# Fitting a nanobody to a predicted thioesterase

This site on a predicted thioesterase from Actinomycetes poses a mixed chemical problem. Its nonpolar side chains lie among acidic groups, amides and loop backbone, so a binder must cover greasy surface while finding partners for any polar atoms it shields from water.

Target sequence: MSGEIAVVSNERRITVSPEDSASRWGNPGVEVLSTPAILGHVERLCADLLQPQLAPSEMTVGVRVVMNHRAPARIGEVVVIQATAAGDVSQPQFDFAVKSVDGSVLCDGVHQRAVVDADRFRARISG

Starting nanobody (VHH) sequence: QVQLVESGGGLVQPGRSLRLSCAASGYSISYLRGAWYRQAPGKQRELVASISFRGRTDYADSVKGRFTISRDNGKNTVYLQMNSLKPEDTAVYYCNVGNGEYWGQGTQVTVSS

Folding the sequences together gives this model.
């Protein structure tokens, strides 16, 4: 009971929307969940998982992704996006998966984020 | 199931020090924000100090320079070192982990001449 190691994880159920479609990436008529949209959902899920645990002055930015896009999901299909952070807190890394409701893995990979000072980061990139 | 056990409170004279400990069990706090709040009789609970999962600290103005929050993830524990205690520091101190998700039962700190 005591001493159980738990990892920080979250999942998000989404319905694939036209905004998520591969057709937005120069693929007319290809109405499936695009690789870029998966990355966007994964980044948002991972960032949202960490943000409440950071100081108000901190934020995270994506620094690495490895993705295996294995199968399509059609517009209107429900998918489950899962992310788990484990290991050294100095280099937050997530194992993620995107699954159909029946449990089939549509996409999986690894995503790493860096913790930065929000004001300094915004100042560095503003002109 | 996460349980937080606070210890280290007590009655002390002004100018003295106390160290509060918040030991967590049932869940690793390594990726969780730690914080100490306090509530004096008739007052609202207020944030005293917080420490992000990466160690960034923030303090209430009333305690800056006197209090230090720290964490030891290997012991699954958050600490509050309270130096130069004043009567106005008298309160029940509560440990909070996970940005409001988990709370301790509170430990009384009384600073009286």
């Amino acid at each position: 009971m005591s001493g159980e190691i738990a990892v920080v994880s979250n999942e998000r159920r989404i319905t694939v929307s036209p905004e998520d479609s591969a057709s937005r990436w120069g693929n007319p008529g290809v109405e499936v969940l695009s690789t870029p949209a998966i990355l966007g959902h994964v980044e948002r899920l991972c960032a949202d998982l960490l943000q409440p645990q950071l100081a108000p002055s901190e934020m995270t930015v994506g620094v690495r992704v490895v993705m295996n896009h294995r199968a399509p999901a059609r517009i209107g299909e429900v998918v489950v996006i899962q992310a788990t952070a484990a290991g050294d807190v100095s280099q937050p890394q997530f194992d993620f998966a995107v699954k159909s409701v029946d449990g089939s893995v549509l996409c999986d990979g690894v995503h790493q984020r860096a913790v930065v000072d929000a004001d300094r980061f915004r100042a560095r990139i503003s002109g | 199931q996460v349980q937080l056990v606070e210890s280290g409170g007590g009655l002390v004279q002004p100018g003295r020090s106390l160290r509060l400990s918040c030991a967590a069990s049932g869940y690793s706090i390594s990726y969780l924000r730690g914080a100490w709040y306090r509530q004096a009789p008739g007052k609202q609970r207020e944030l005293v100090a917080s420490i992000s999962f990466r160690g960034r600290t923030d303090y209430a103005d009333s305690v800056k320079g006197r209090f230090t929050i720290s964490r030891d993830n290997g012991k699954n524990t958050v600490y509050l070192q309270m130096n130069s205690l004043k009567p106005e520091d008298t309160a029940v101190y509560y440990c909070n982990v996970g940005n409001g998700e988990y709370w301790g039962q509170g430990t009384q700190v009384t600073v009286s001449s």

All structures and binding effects here are computed, and none is measured. Numbering is sequential along each chain rather than following an antibody scheme. Every swap is in the binder, and each step is built on and compared with the running best.

## Step 1: R56K

Problem: In CDR2, binder Arg56 rests against target Ala55 and Glu58, hydrogen-bonds to Ser57 and forms a salt bridge with Asp117. How does lysine compare?

Solution: R56K is predicted to be advantageous and enters the running best. Lysine keeps the packing but loses both polar links, while binder Tyr27 gains contact with target Glu4. Those links appear dispensable, though the contacts do not clearly explain the gain.

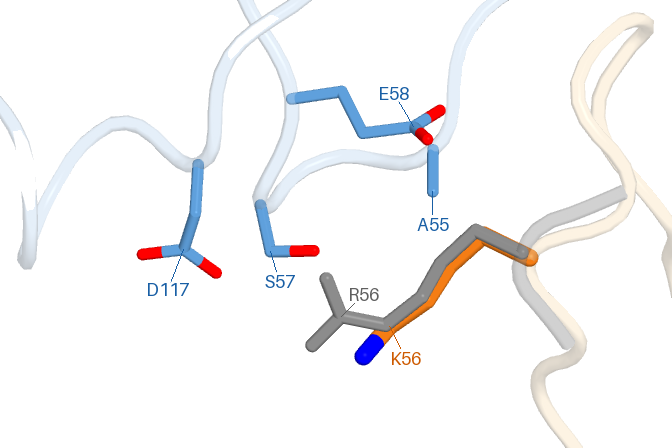
R56K, with the old side chain gray, the new one orange, and target Ala55, Ser57, Glu58 and Asp117 blue. Only one of the repeated predictions is pictured each time, with dashes for its possible hydrogen bonds; a bond that most other predictions lack is treated as absent in the text.

## Step 2: F53I

Problem: In CDR2, binder Phe53 sits among target Leu50, Gln53, Leu54, Val89 and Pro92, and bonds backbone to backbone with that glutamine. What does isoleucine do here?

Solution: The swap is predicted to be strongly damaging. The backbone bond survives, but packing with target Leu50, Val89 and Pro92 disappears, and binder Tyr27 leaves target Glu4. In this background, the shorter side chain probably cannot span the nonpolar patch.

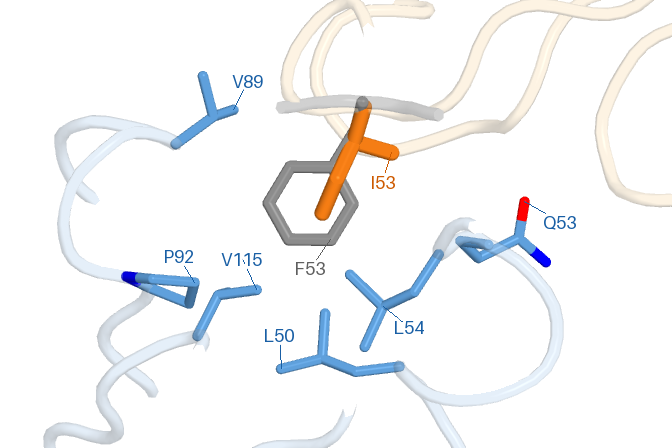
F53I beside target Leu50, Gln53, Leu54, Val89 and Pro92.

## Step 3: S30A+R33K+R54S+K56S

Problem: Binder Ser30 grazes target Val89, and binder Arg33 holds target Gln53 through packing and a backbone hydrogen bond. Binder Arg54 covers target Ser90 and Val115, while binder Lys56 meets target Ala55 and Glu58. What follows when all four shrink?

Solution: The set is predicted to be tolerated, with little net change, so the running best stays. Binder Lys33 adds a hydrogen bond to target Leu54's backbone, and binder Ser54 adds one to target Glu58. Binder Ala30 and Ser56 make only faint contact, and binder Phe53 loses target Val89. Gains and losses may cancel.

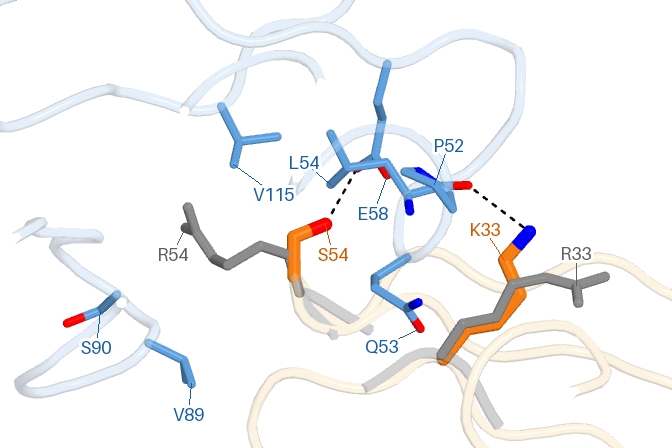
R33K and R54S near target Gln53, Leu54, Glu58 and Val115.

## Step 4: Y31Q

Problem: In CDR1, binder Tyr31 nestles among target Val8, Leu50, Ala85, Val89 and Pro92, hydrogen-bonding to the backbone of Ala86, Gly87 and Asp88. How does glutamine fare?

Solution: Y31Q is predicted to be severely damaging, and the binder can no longer be placed reliably. Glutamine can form hydrogen bonds, but it probably lacks the broad, rigid surface that suits these nonpolar neighbours.

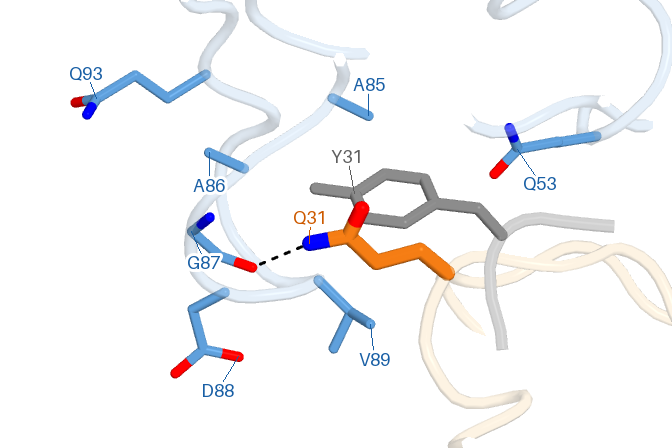
Y31Q with target Ala85, Ala86, Gly87, Asp88 and Val89.

## Step 5: G98F

Problem: In CDR3, binder Gly98 only brushes target Gln53. What does adding an aromatic ring do?

Solution: The ring is predicted to be strongly damaging. It still scarcely meets target Gln53, and binder Tyr27 loses target Glu4. The contacts explain little, but the loop may need glycine's small size or flexibility.

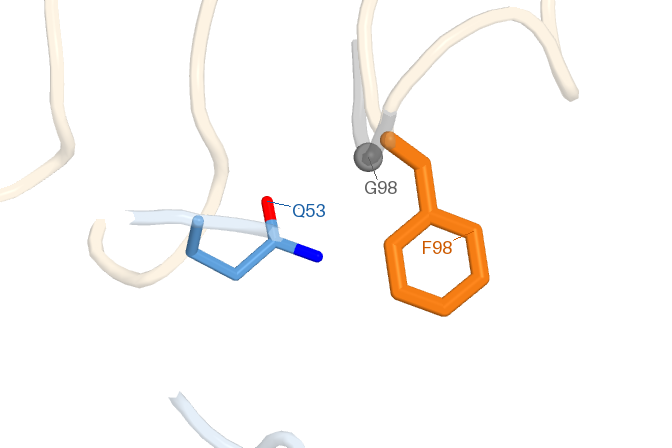
G98F next to target Gln53.

## Step 6: Y27V+R33V+F53S+K56M

Problem: Binder Tyr27 lies along target Glu4, Ile5 and Ala6. Binder Arg33 and Phe53 both hold target Gln53, the ring also covering the nonpolar patch, and binder Lys56 meets target Ala55 and Glu58. How does this combination fare?

Solution: Together the swaps are predicted to be severely damaging, leaving no dependable binding geometry. Removing two aromatic rings plausibly costs too much packing, but no single swap can be blamed.

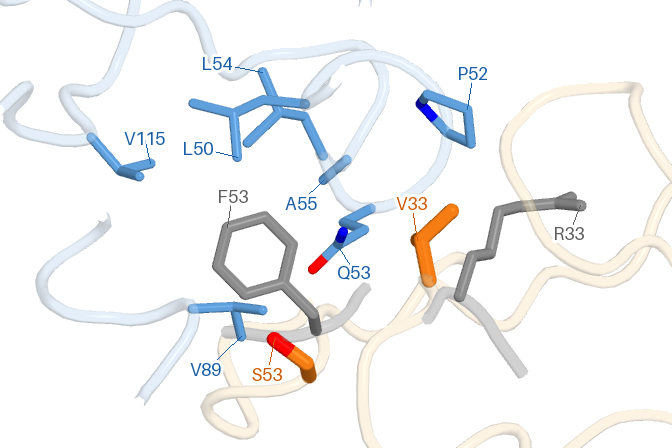
F53S and R33V near target Leu50, Gln53, Leu54 and Val89.

## Step 7: F53L

Problem: Binder Phe53 reaches past target Gln53 and Leu54 to Leu50, Val89 and Pro92. What happens with leucine, which branches farther out than isoleucine?

Solution: Leucine is predicted to be damaging, though less so than isoleucine in step 2. It keeps the backbone bond but packs only against target Gln53 and Leu54, and binder Leu32 loses target Gln53. Reduced reach is again a likely cause.

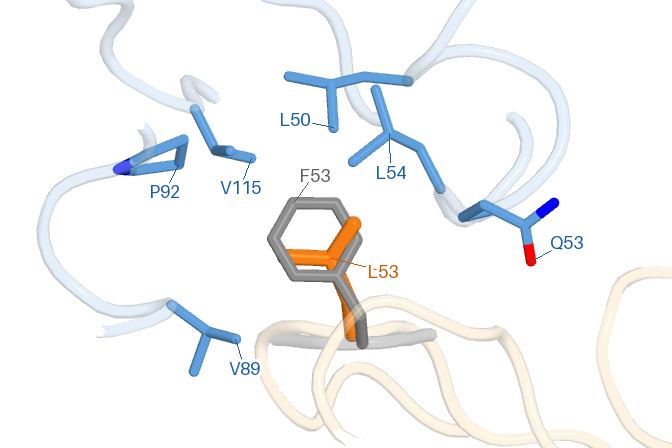
F53L among target Leu50, Gln53, Leu54, Val89 and Pro92.

## Step 8: S30K+Y31F+R54S+K56S

Problem: Binder Ser30 skims target Val89, and binder Tyr31 bonds to the target backbone from Ala86 to Asp88. Binder Arg54 and Lys56 together cover target Ser90, Val115, Ala55 and Glu58. What is the net effect of these swaps?

Solution: They are predicted to be tolerated, roughly matching the running best without replacing it. Binder Phe31 keeps much of the ring's packing but loses the hydrogen bonds. New bonds from binder Lys30 to target Gly87's backbone and from binder Ser54 to target Glu58 may compensate.

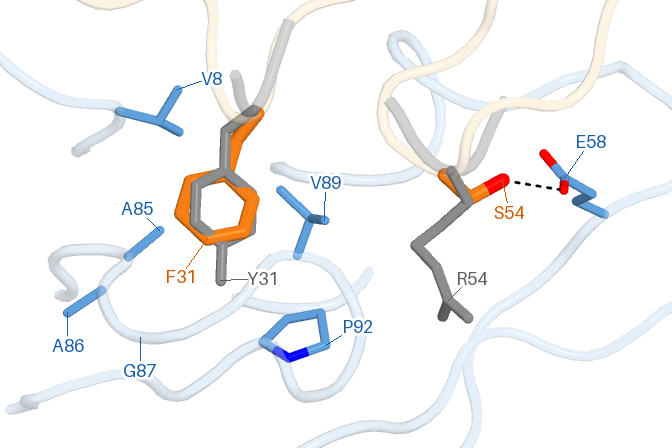
Y31F and R54S with target Val8, Glu58, Ala86, Gly87 and Pro92.

## Step 9: G26Q+R33K+F53I+R54S

Problem: Binder Gly26 lightly touches target Glu4, and binder Arg33 holds target Gln53. Binder Phe53 spans the patch around target Leu50, while binder Arg54 lies against target Ser90 and Val115. What do these swaps do together?

Solution: The combination is predicted to be advantageous, and all four swaps join R56K in the running best. Binder Lys33 bonds to target Leu54's backbone, and binder Ser54 bonds to target Glu58 while retaining Val115. Binder Ile53 contacts target Gln53, Leu54 and Val89, whereas binder Gln26 merely grazes target Met1.

CDR1 also gains contacts: Ser30 with target Val89, Leu32 with target Val8, and Tyr31 with target Gln93's backbone. Some others lapse, including binder Asn99's hydrogen bond to target Pro52. Since F53I alone is predicted to be strongly damaging, its companions probably compensate for it or alter its fit.

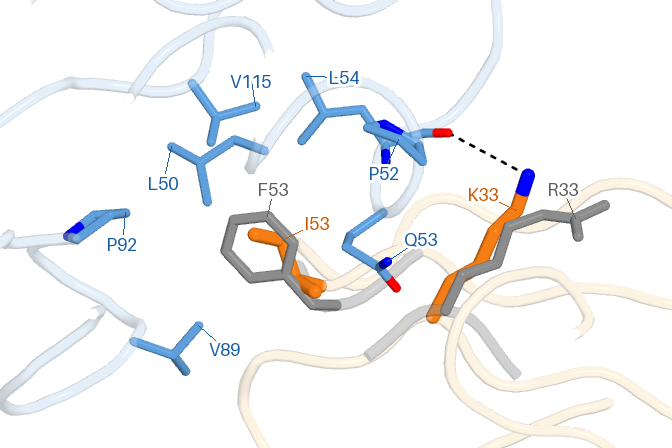
F53I and R33K beside target Leu50, Gln53, Leu54 and Val89.

## Step 10: S28T+S30I+S52K+S54Y

Problem: Binder Ser28 pairs its backbone with target Glu4 and Ala6, and binder Ser30 touches target Val89. Binder Ser52 and Ser54 both hydrogen-bond to target Glu58. What happens when these serines grow?

Solution: The result is predicted to be severely damaging, with no trustworthy placement of the binder. Lysine and tyrosine may crowd the space around target Glu58, although the CDR1 swaps could also contribute.

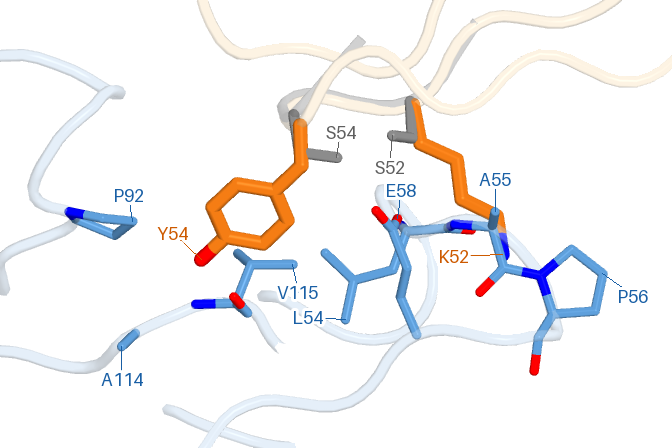
S54Y and S52K laid onto the earlier design's pose, near target Leu54, Ala55, Glu58 and Val115.

## Step 11: Y31H+K33R+S54G+K56R

Problem: Binder Tyr31 fills a pocket that includes target Ile5, Val8, Leu50 and the Ala85 to Val89 stretch. Binder Lys33 bonds to target Leu54, and binder Ser54 and Lys56 engage target Glu58. How does this set, which restores two starting arginines, fare?

Solution: It is predicted to be strongly damaging. Binder His31 retains only target Ala85, Pro92 and the bond to Gln93. Binder Arg33 and Gly54 give up the bonds to target Leu54 and Glu58, and CDR1 loosens from target Glu4 and Ala6. These losses apparently outweigh binder Arg56's restored salt bridge with target Asp117.

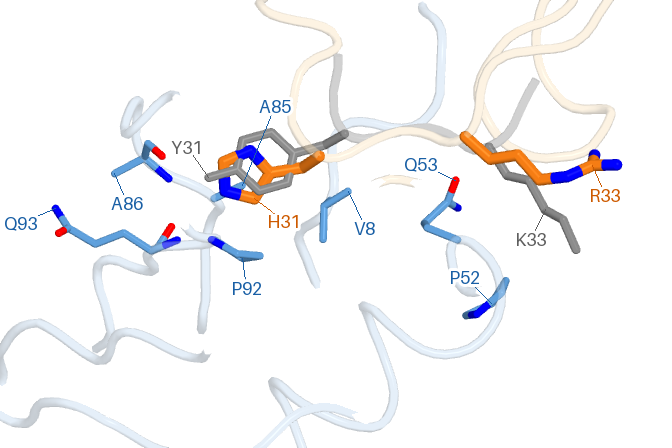
Y31H and K33R with target Val8, Gln53, Ala85, Pro92 and Gln93.

## Step 12: Y27A+L32P+S52H+S54G

Problem: Binder Tyr27 covers target Glu4 to Ala6, binder Leu32 touches target Val8, and binder Ser52 and Ser54 bond to target Glu58. What comes of changing all four?

Solution: These swaps are predicted to be severely damaging, and the complex becomes too uncertain to interpret. Proline may distort CDR1, while the other swaps remove a packing ring and both hydroxyls facing target Glu58. Their separate effects are unknown.

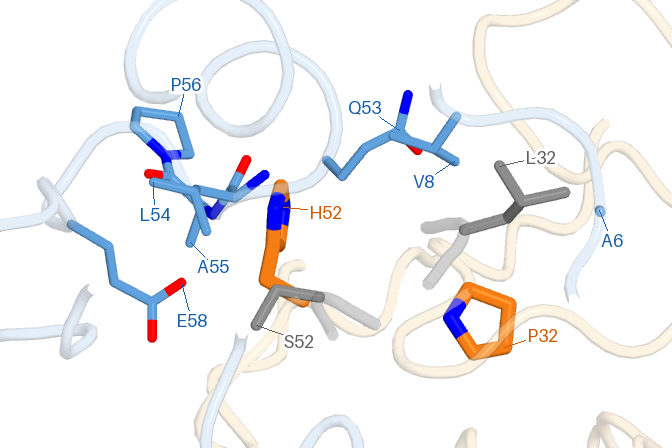
S52H and L32P laid onto the earlier design's pose, near target Val8, Gln53, Leu54 and Glu58.

## Step 13: S28G+Y31R+D58P+G98S

Problem: Binder Ser28 pairs with target Glu4 and Ala6, and binder Tyr31 occupies its pocket. Binder Asp58 skims target Ala55 and Pro56, as binder Gly98 does target Gln53. How does the design respond?

Solution: The set is predicted to be strongly damaging, and the binder shifts position. Its Gly28 loses the backbone pairing, and its Arg31 contacts only target Ile5, although its Ser98 gains a bond to target Gln53. A charged side chain probably suits the largely nonpolar pocket poorly, but that effect is not isolated.

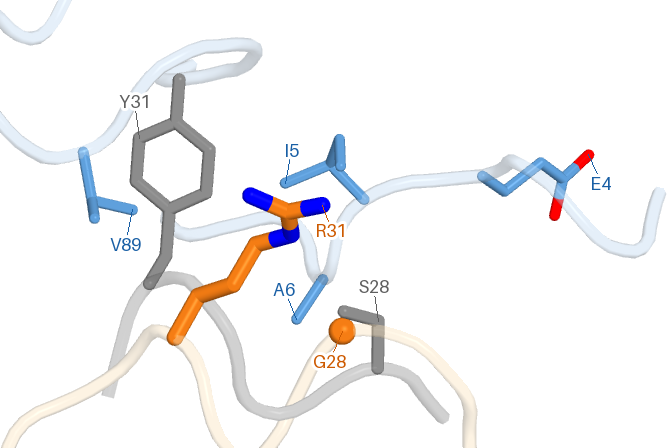
Y31R and S28G, with the old binder laid onto the new pose, beside target Glu4, Ile5, Ala6 and Val89.

## Step 14: Y27I+K33Y+S54H+D58V

Problem: Binder Tyr27 lines target Glu4 to Ala6, and binder Lys33 holds target Gln53 and Leu54. Binder Ser54 meets target Glu58 and Val115, while binder Asp58 hardly reaches target Ala55 and Pro56. What do these replacements bring?

Solution: Collectively they are predicted to be severely damaging, and no credible bound arrangement emerges. Rings at binder positions 33 and 54 may fail to reproduce the polar contacts of lysine and serine, though any of the swaps could matter.

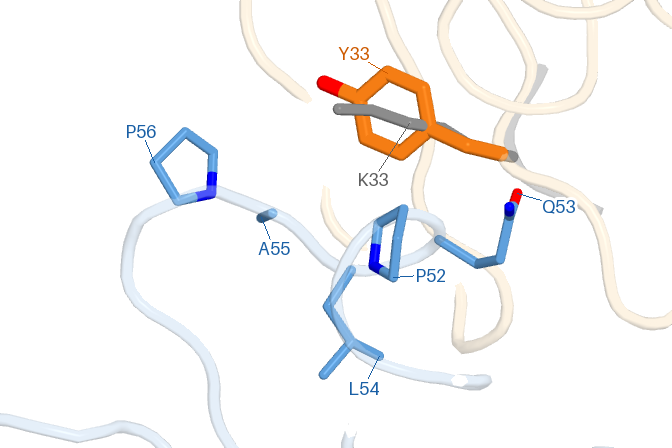
K33Y alongside target Pro52, Gln53, Leu54, Ala55 and Pro56.

## Step 15: K56S

Problem: Binder Lys56 leans on target Ala55 and Glu58. What does serine, seen in steps 3 and 8, do alone?

Solution: Alone it is predicted to be damaging. Serine scarcely reaches either residue, and binder Leu32 loses target Val8. Lysine's length, and perhaps its charge near the glutamate, seems useful. Accompanying swaps may mask this cost in the earlier steps.

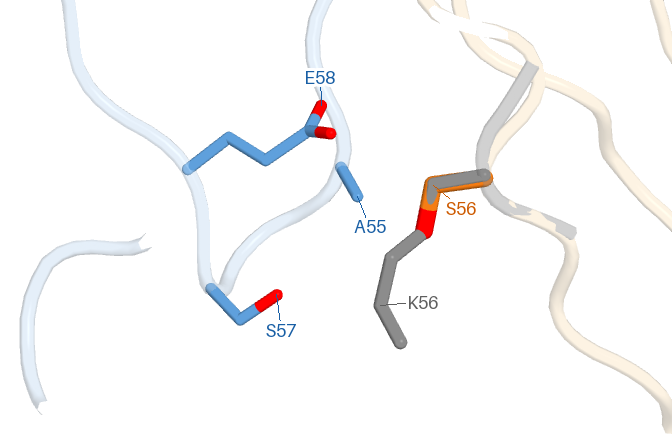
K56S near target Ala55, Ser57 and Glu58.

## Step 16: Y31F

Problem: Binder Tyr31 combines pocket packing with hydrogen bonds to the backbone of target Ala86, Gly87, Asp88 and Gln93. What happens without its hydroxyl?

Solution: Y31F is predicted to be damaging. The ring stays in the pocket, but the hydrogen bonds vanish, along with packing against target Val8, Leu50 and Asp88. The hydroxyl probably helps seat the ring, a role that other swaps may make up for in step 8.

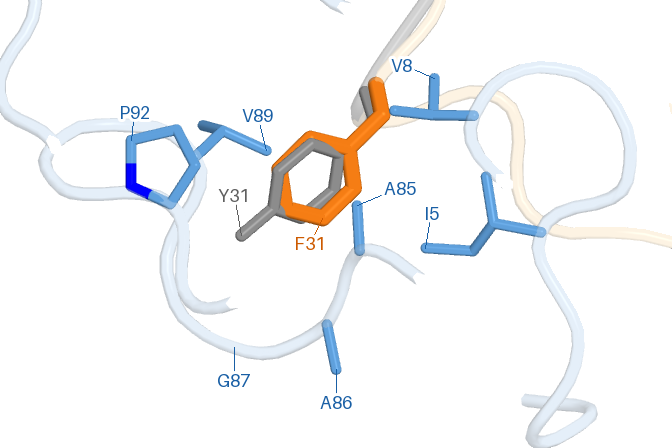
Y31F among target Ile5, Val8, Ala85, Ala86, Gly87, Val89 and Pro92.

## Step 17: G98S

Problem: Binder Gly98 makes only glancing contact with target Gln53. What does a small polar side chain do here?

Solution: Serine is predicted to be damaging, despite a new hydrogen bond to target Gln53. The contacts do not explain this, but together with G98F it suggests that the loop prefers glycine's backbone freedom.

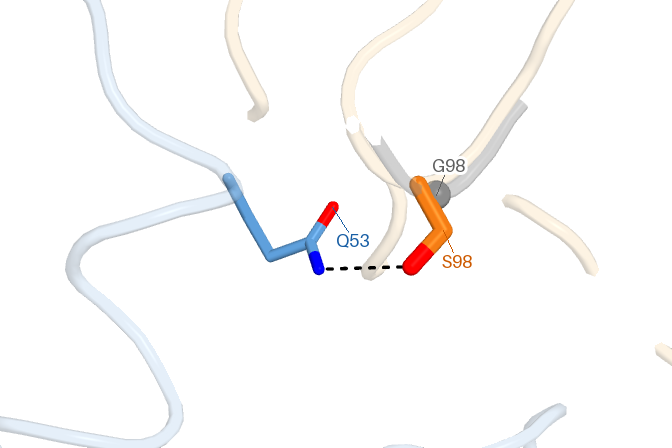
G98S beside target Gln53.

## What this target wants from a binder

The overall best design comes from step 9 and carries G26Q+R33K+F53I+R54S+K56 in place of the starting residues, the lysine arising from R56K. It is predicted to bind far better than the start, with a confidently modelled interface.

Final sequence: QVQLVESGGGLVQPGRSLRLSCAASQYSISYLKGAWYRQAPGKQRELVASISISGKTDYADSVKGRFTISRDNGKNTVYLQMNSLKPEDTAVYYCNVGNGEYWGQGTQVTVSS

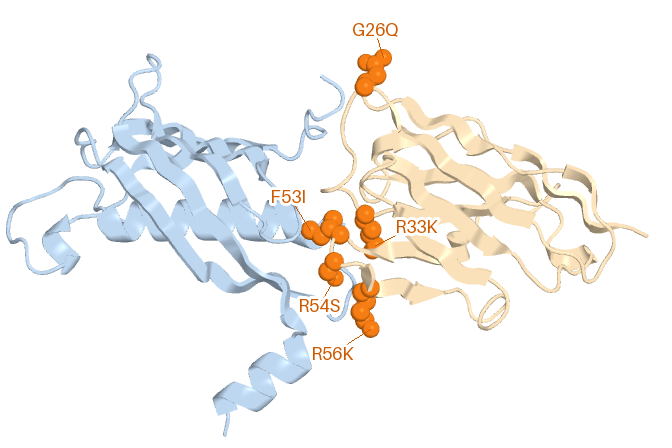
The whole final complex, with the target pale blue, the binder pale orange and side chains that differ from the start as orange spheres.

The predictions favor tyrosine at binder position 31, where it covers nonpolar surface and bonds to the target's backbone. Around it, binder Tyr27, Ser28 and Leu32 hold the target's N-terminal stretch, although none is varied alone.

Along target Gln53 to Glu58, they favor lysine at binder position 56 over arginine or serine. Binder Lys33, Ser52 and Ser54 supply hydrogen bonds there, with support only from combined swaps. Binder position 53 appears to need a nonpolar side chain: phenylalanine leads in single comparisons, while isoleucine works alongside the other step 9 swaps.

The predictions disfavor giving up tyrosine at binder position 31, adding a side chain at 98, and combinations that put bulk at 52 or 54. An extra hydrogen bond or salt bridge is not by itself a sign of better predicted binding.